# A minibinder against a halobacterial RelE/ParE toxin

The surface covered by this binder was a largely helical patch on a type II toxin-antitoxin system RelE/ParE family toxin from Halobacteria. It presented aromatic rings alongside polar and charged side chains.

Target sequence: MAETEYSERAADWLRDAEPDVQEQVMKRIEQAQDFPDHFLDRPRGSEYYKLRAGDYRAIIDWQRSRDPEVLFVREIDHRSTIYD

Starting binder, 79 residues: QPESELSPELIEALRSVIRYAGEGDIEKAKQSMRKALSFDISGLSEEVQKYIKTISELVLDDDDIEEARSLFKKLLGLQ

A model of the two together, with the target as the first chain:
Amino acid sequence: MAETEYSERAADWLRDAEPDVQEQVMKRIEQAQDFPDHFLDRPRGSEYYKLRAGDYRAIIDWQRSRDPEVLFVREIDHRSTIYD
Amino acid sequence: QPESELSPELIEALRSVIRYAGEGDIEKAKQSMRKALSFDISGLSEEVQKYIKTISELVLDDDDIEEARSLFKKLLGLQ
């Protein structure tokens, strides 16, 4: 089971989000800790993984060399904000 | 012993989730998921319980049927 760590930017985003959005995003991250191969997708040409949580996206550095492995959440944003 | 930890009734409830969702009947899909959760799963392995918990969240809370179907297929592969 992987652990989760948040960048300062991602943590600030979650703190500022509406409670239901915060809960939705954190729940999907928790699901990804249990099933990272299922939930994490690495776009072509990217070093980082993307995690979809409804209309939101998390950019994740999946640090597999650590023990336990870590899902380092670099940033979170609305899908429209990232690609208009 | 047949290695299905899942009773035929539980399996059918989970299959009904996917079938109704494919037919566009999201409310019946959710009803089938609630029926699946009505079974006592505390005697099942921790791994199977984790699958069922995550599938239920995908269906009931996240409206993410494609992820639920994919995860259900993996669960059946354990049987």
């Amino acid at each position: 089971m992987a652990e989760t760590e948040y960048s300062e930017r991602a943590a600030d985003w979650l703190r500022d989000a509406e409670p239901d959005v915060q809960e939705q995003v954190m729940k999907r991250i928790e699901q990804a800790q249990d099933f990272p191969d299922h939930f994490l997708d690495r776009p072509r040409g990217s070093e980082y993984y993307k995690l979809r949580a409804g209309d939101y996206r998390a950019i994740i550095d999946w640090q597999r060399s650590r023990d336990p492995e870590v899902l380092f959440v670099r940033e979170i944003d609305h899908r429209s904000t990232i690609y208009d | 012993q047949p290695e299905s930890e899942l009773s035929p009734e539980l399996i059918e409830a989970l299959r009904s989730v996917i079938r109704y969702a494919g037919e566009g009947d999201i409310e019946k899909a959710k009803q089938s998921m609630r029926k699946a959760l009505s079974f006592d799963i505390s005697g099942l392995s921790e791994e199977v319980q984790k699958y069922i918990k995550t599938i239920s969240e995908l269906v009931l809370d996240d409206d993410d049927i494609e992820e639920a179907r994919s995860l259900f297929k993996k669960l059946l592969g354990l049987q």

The binder's helix 3 ran across target Lys27, Arg28, Gln31, Asp34, Phe35 and Phe39, while helix 4 met target Phe35, His38 and Arg52. All structures and outcomes here were model predictions, and experiments might show something different. Each round mutated the baseline, the best design up to that point.

## The middle of helix 3

In round 1, E57L was disfavored by the calculation. Binder Glu57 had rested against target Lys27 and hydrogen-bonded to target Gln31. The variant could not be placed reliably, but a leucine side chain cannot make that bond, which may explain the loss.

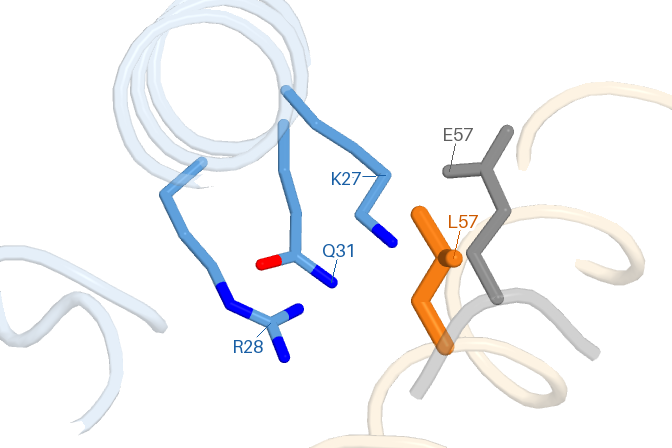
E57L near target Lys27, Arg28 and Gln31, with the old side chain gray, the new one orange and target residues blue. In every panel, a dashed line is a polar contact in that particular model; a bond that most other predictions lack is treated as absent in the text.

The calculation disfavored L58F in round 2. Binder Leu58 had lain against target Phe39, and with phenylalanine the binding arrangement became uncertain. The ring may have been too bulky for the space.

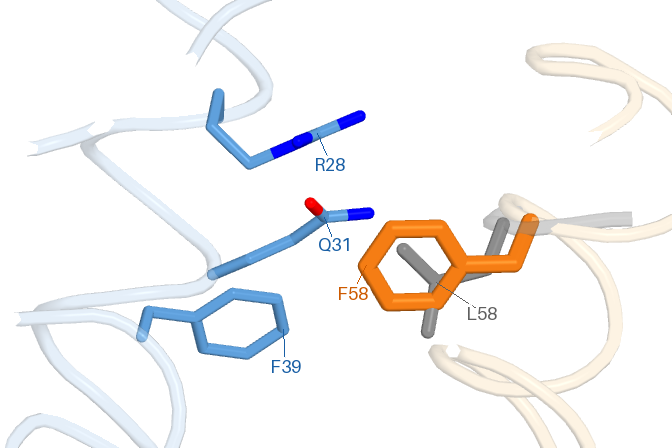
L58F near target Arg28, Gln31 and Phe39.

Round 3 tried L58Y, which was also disfavored. Tyrosine gave no dependable model of the complex, again suggesting that a large ring fitted beside target Phe39 less well than leucine.

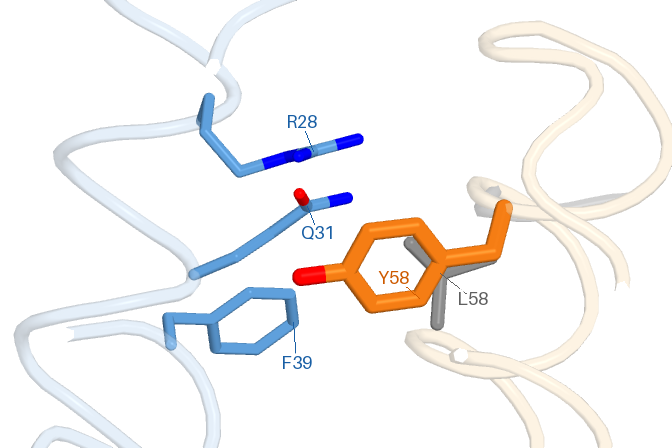
L58Y, overlaid on the earlier pose, near target Arg28, Gln31 and Phe39.

## The outlying loops

Round 4 paired Q1S with L44A, and the calculation favored the result, making it the baseline. Neither loop position held a steady contact with the target before or after, although binder Asp62 gained a salt bridge to target Lys27. The benefit was presumably indirect and could not be assigned to either mutation.

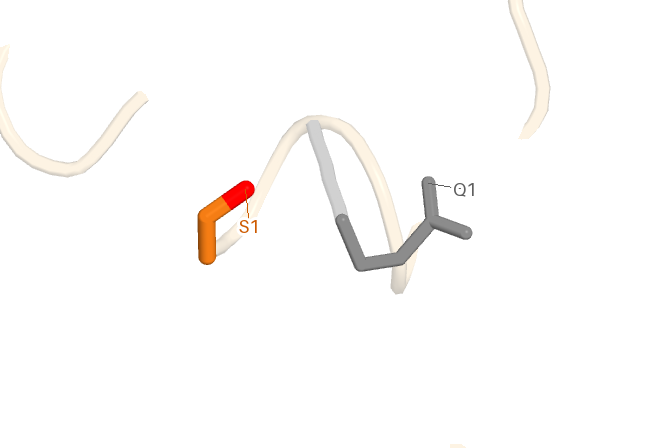
Q1S, with the old binder overlaid on the new pose and no target residue nearby.

## Along the contact helices

In round 5, E57I with D61L was strongly disfavored. Binder Glu57 had touched target Lys27 and Gln31, and binder Asp61 had formed a salt bridge with that lysine. No reliable placement emerged, perhaps because hydrocarbon side chains left these polar target groups without partners.

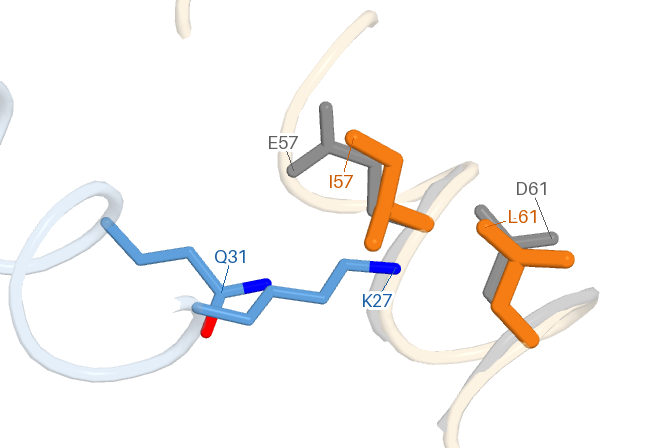
E57I and D61L, overlaid on the earlier pose, near target Lys27 and Gln31.

Round 6 combined T54K and L71G, a pair the calculation strongly disfavored. Binder Thr54 had nestled among target Gln31, Phe35 and Phe39, while binder Leu71 had covered target Phe35 and His38. The new arrangement was uncertain. Lysine may have crowded the rings, and glycine may have cost both packing and stability in helix 4.

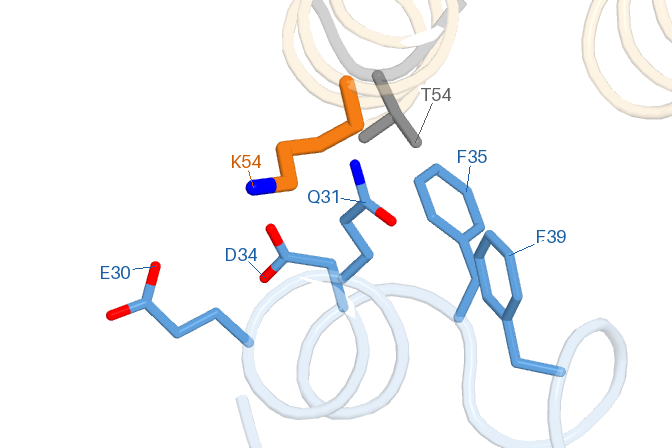
T54K, overlaid on the earlier pose, near target Gln31, Phe35 and Phe39.

D62Q, in round 7, was strongly favored and joined the baseline. At the end of helix 3, binder Gln62 kept the aspartate's hydrogen bond to target Gln31 but gave up its salt bridge to target Lys27. That lysine also exchanged binder Asp61 for Glu57 as a salt-bridge partner and came near the like-charged binder Lys53. Removing one charge from an acidic cluster may have allowed a better polar network overall.

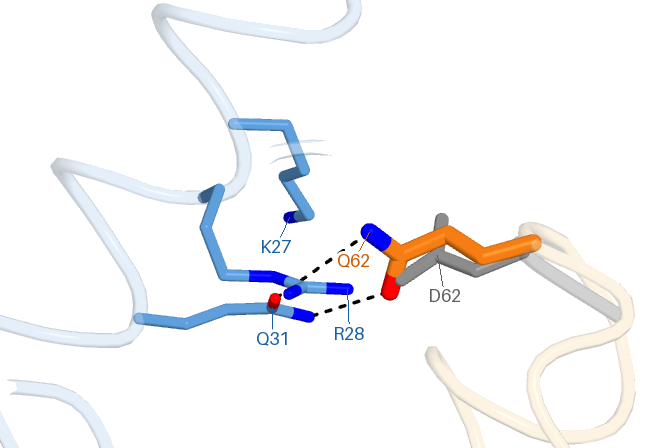
D62Q near target Lys27, Arg28 and Gln31.

Round 8 introduced K50V and L58K, which together were strongly disfavored. Binder Lys50 had leaned on target Phe35, while Leu58 now only grazed target Arg28, Gln31 and Phe39. The variant had no trustworthy placement. Valine may have lacked the reach of lysine, or the new charge at 58 may have repelled target Arg28.

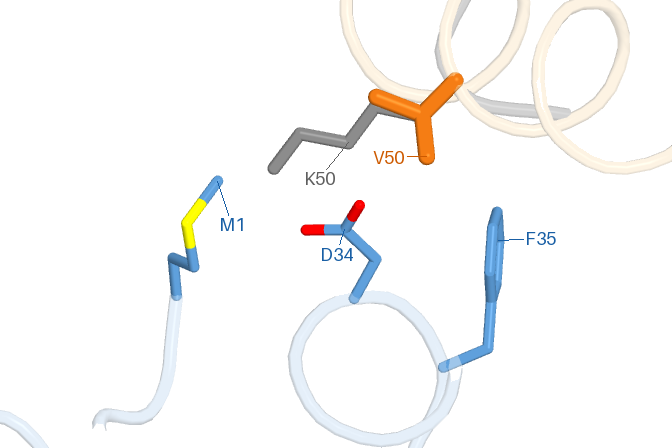
K50V, overlaid on the earlier pose, near target Met1, Asp34 and Phe35.

In round 9, E67F was strongly disfavored by the calculation. On helix 4, binder Glu67 had touched target His38 and Phe39 and hydrogen-bonded to the histidine. Phenylalanine kept only the Phe39 contact, and binder Lys74 also lost its hydrogen bond to His38. These losses apparently outweighed new packing of binder Leu58 against target Phe39 and a salt bridge from binder Asp64 to target Arg52.

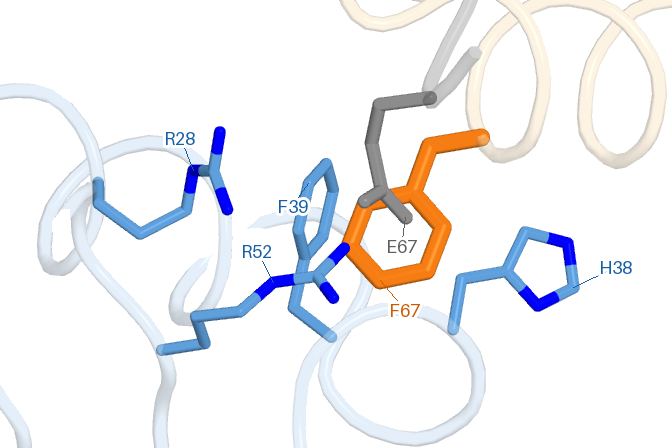
E67F near target Arg28, His38, Phe39 and Arg52.

## Helix 2

Round 10 tested Q31E, which the calculation neither favored nor disfavored, so the baseline stood. This was the binder's own Gln31, and neither it nor the glutamate steadily touched the target.

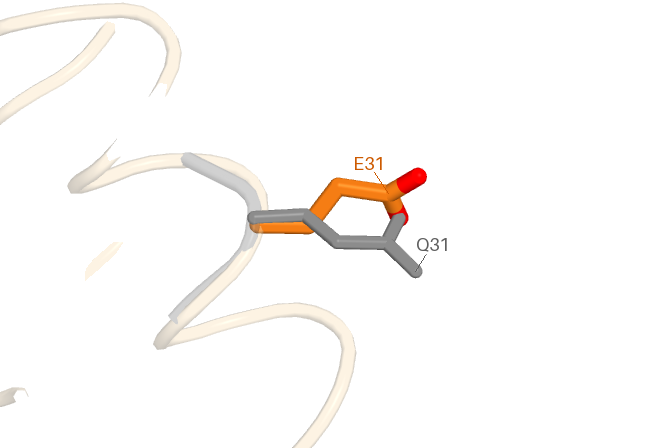
Binder Q31E, with no target residue nearby.

## The rim of the aromatic patch

K50H and S70Q, made together in round 11, were strongly disfavored. Binder His50 kept the lysine's contact with target Phe35 and added target Met1, while Gln70, like the serine, merely brushed target His38. The contacts did not explain the result.

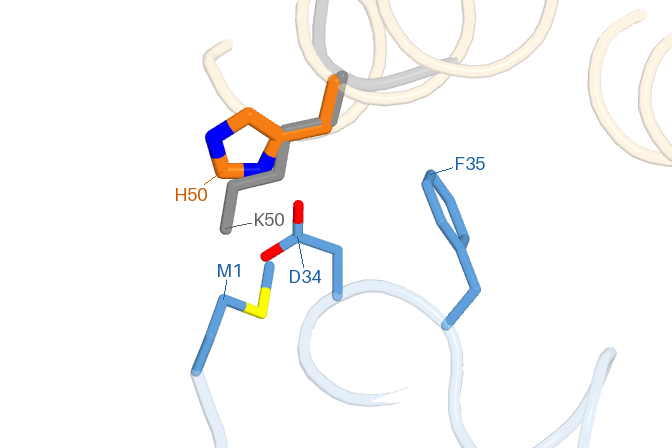
K50H near target Met1, Asp34 and Phe35.

Round 12 brought Q62K and E67W, and the calculation strongly disfavored them. Binder Gln62 had hydrogen-bonded to target Gln31, and Glu67 to target His38. The complex could no longer be modelled with confidence. A positive charge near target Lys27 and a bulky indole beside His38 were both plausible causes.

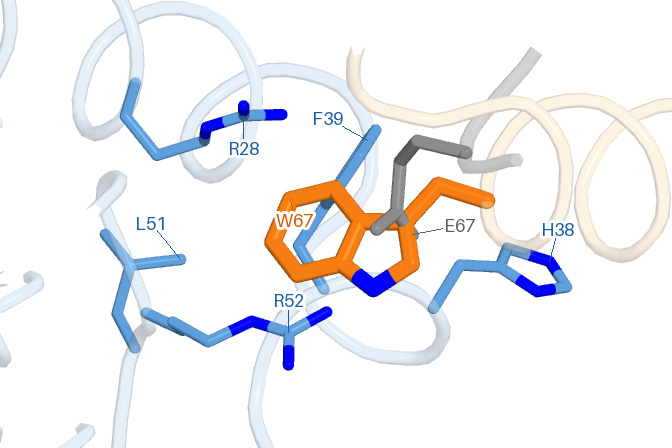
E67W near target Arg28, His38, Phe39 and Arg52.

In round 13, E57L with L58H was strongly disfavored. Binder Glu57 by then held a salt bridge to target Lys27 as well as its hydrogen bond to target Gln31, and leucine could supply neither. Histidine also replaced the lightly touching Leu58 with a polar ring near target Phe39. The placement was unreliable, and either mutation could have contributed.

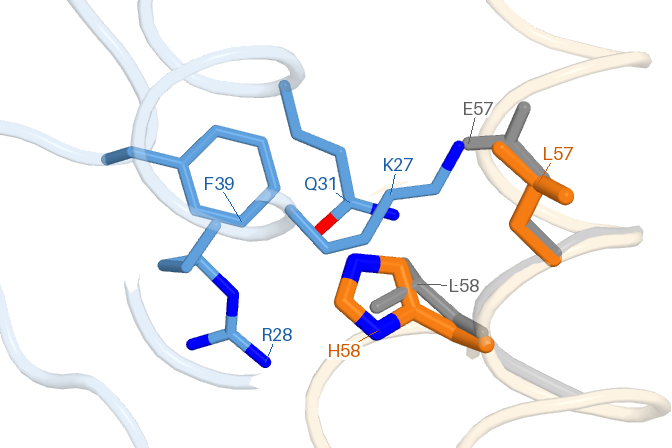
E57L and L58H, overlaid on the earlier pose, near target Lys27, Arg28, Gln31 and Phe39.

## Helix 4 beside the contact face

F72A, in round 14, was favored by the calculation and carried forward. Unlike its neighbor Leu71, binder position 72 made no lasting target contact with either side chain. The contacts offered no explanation, although a smaller residue might have changed how the binder's helices settled together.

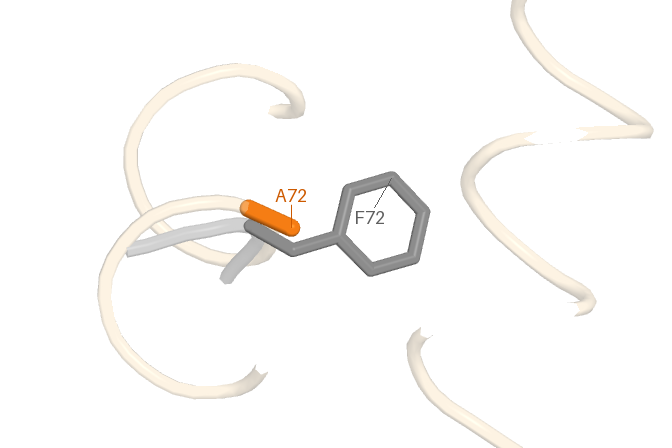
F72A, with no target residue nearby.

## Around target Gln31 and Phe39

Round 15 tried T54F, which was strongly disfavored. Binder Thr54 had fitted against target Gln31, Phe35 and Phe39, whereas the variant found no convincing position. The site probably had too little room for another ring.

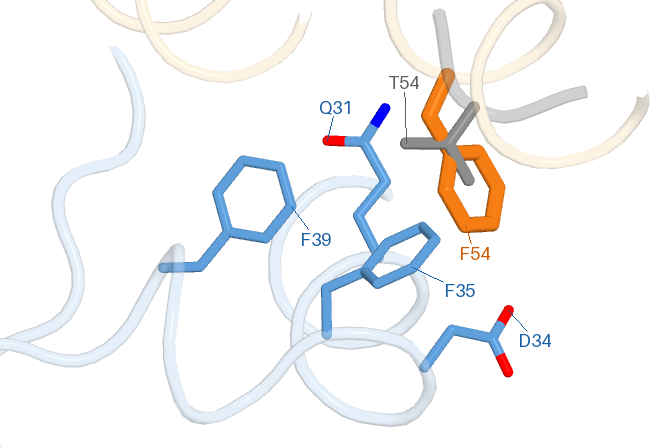
T54F near target Gln31, Asp34, Phe35 and Phe39.

L58I was disfavored in round 16. Binder Ile58 packed against target Phe39, which the leucine had only skimmed, so closer contact did not bring a better prediction. Isoleucine branches near the backbone and may have suited the helix less well.

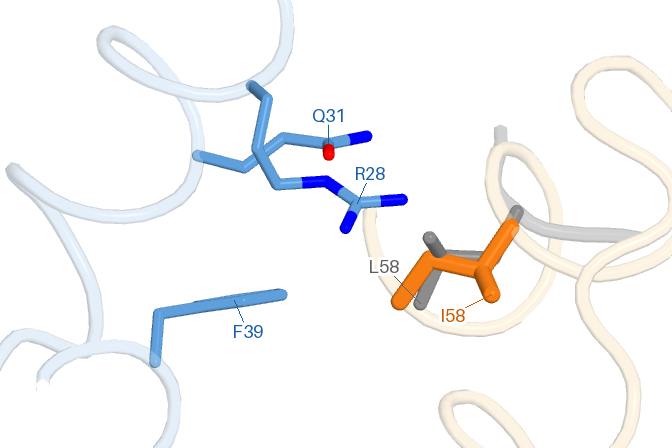
L58I near target Arg28, Gln31 and Phe39.

Round 17 joined Q62M to E67Q, a combination the calculation disfavored. Binder Met62 traded the hydrogen bond to target Gln31 for packing against target Lys27. Binder Gln67 still bonded to target His38 but left target Phe39, which binder Leu58 now pressed against. The lost bond at 62, or the lost charge and packing at 67, may have been responsible.

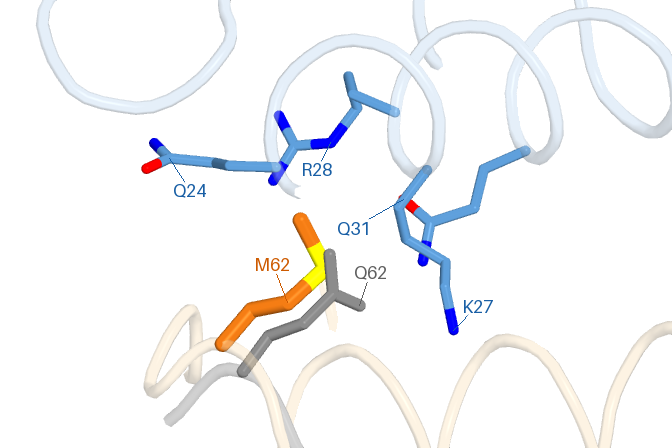
Q62M near target Gln24, Lys27, Arg28 and Gln31.

In round 18, T54E was strongly disfavored. Replacing the threonine that sat among target Gln31, Phe35 and Phe39 again left the binding arrangement in doubt. Glutamate was probably too long, and its charge costly to bury against aromatic rings.

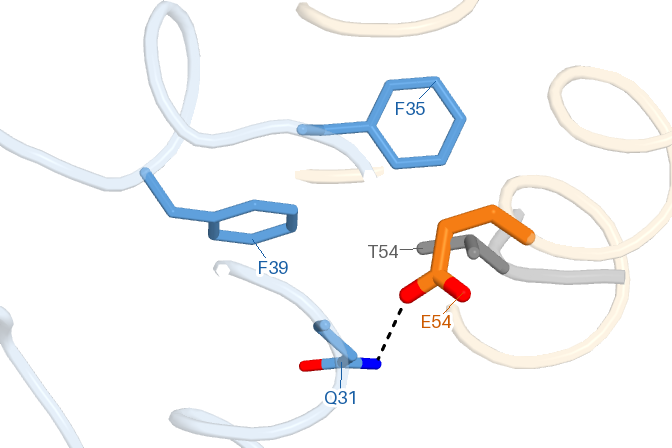
T54E near target Gln31, Phe35 and Phe39.

## The whole interface

The best design carried Q1S, L44A, D62Q and F72A. It was strongly favored over the start, and its interface was predicted with confidence.

Final binder: SPESELSPELIEALRSVIRYAGEGDIEKAKQSMRKALSFDISGASEEVQKYIKTISELVLDQDDIEEARSLAKKLLGLQ

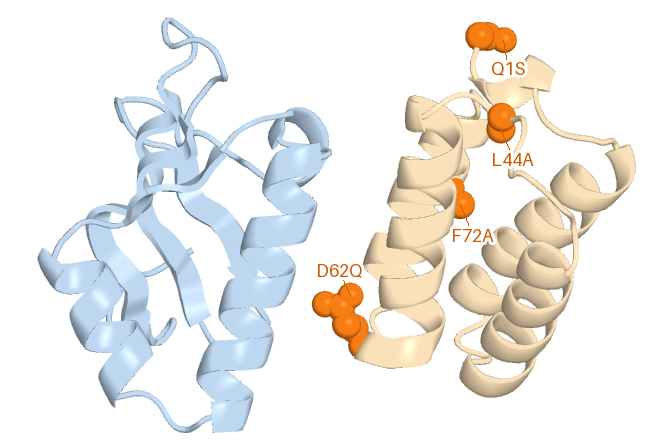
The final complex, with the target pale blue, the binder pale orange and side chains that differ from the start as orange spheres.

Over the target's aromatic patch, the predictions favored a compact threonine at binder position 54 and leucine at 58, with Lys50, Tyr51 and Leu71 around target Phe35. Larger or charged residues at 54 fared much worse, and phenylalanine, tyrosine and isoleucine all fell short at 58. Positions 50 and 71 were changed only in paired mutations, and 51 not at all, so their requirements were less certain.

Around that patch, the predictions favored polar partners: binder Glu57 for target Lys27 and Gln31, a neutral Gln62 for target Gln31, and Glu67 and Lys74 for target His38. Salt bridges from binder Lys50 to target Asp34 and from binder Asp64 to target Arg28 completed the modelled rim. The change to avoid there was exchanging a hydrogen-bonding side chain for a hydrophobic one, since every variant that did so at 57, 62 or 67 was disfavored.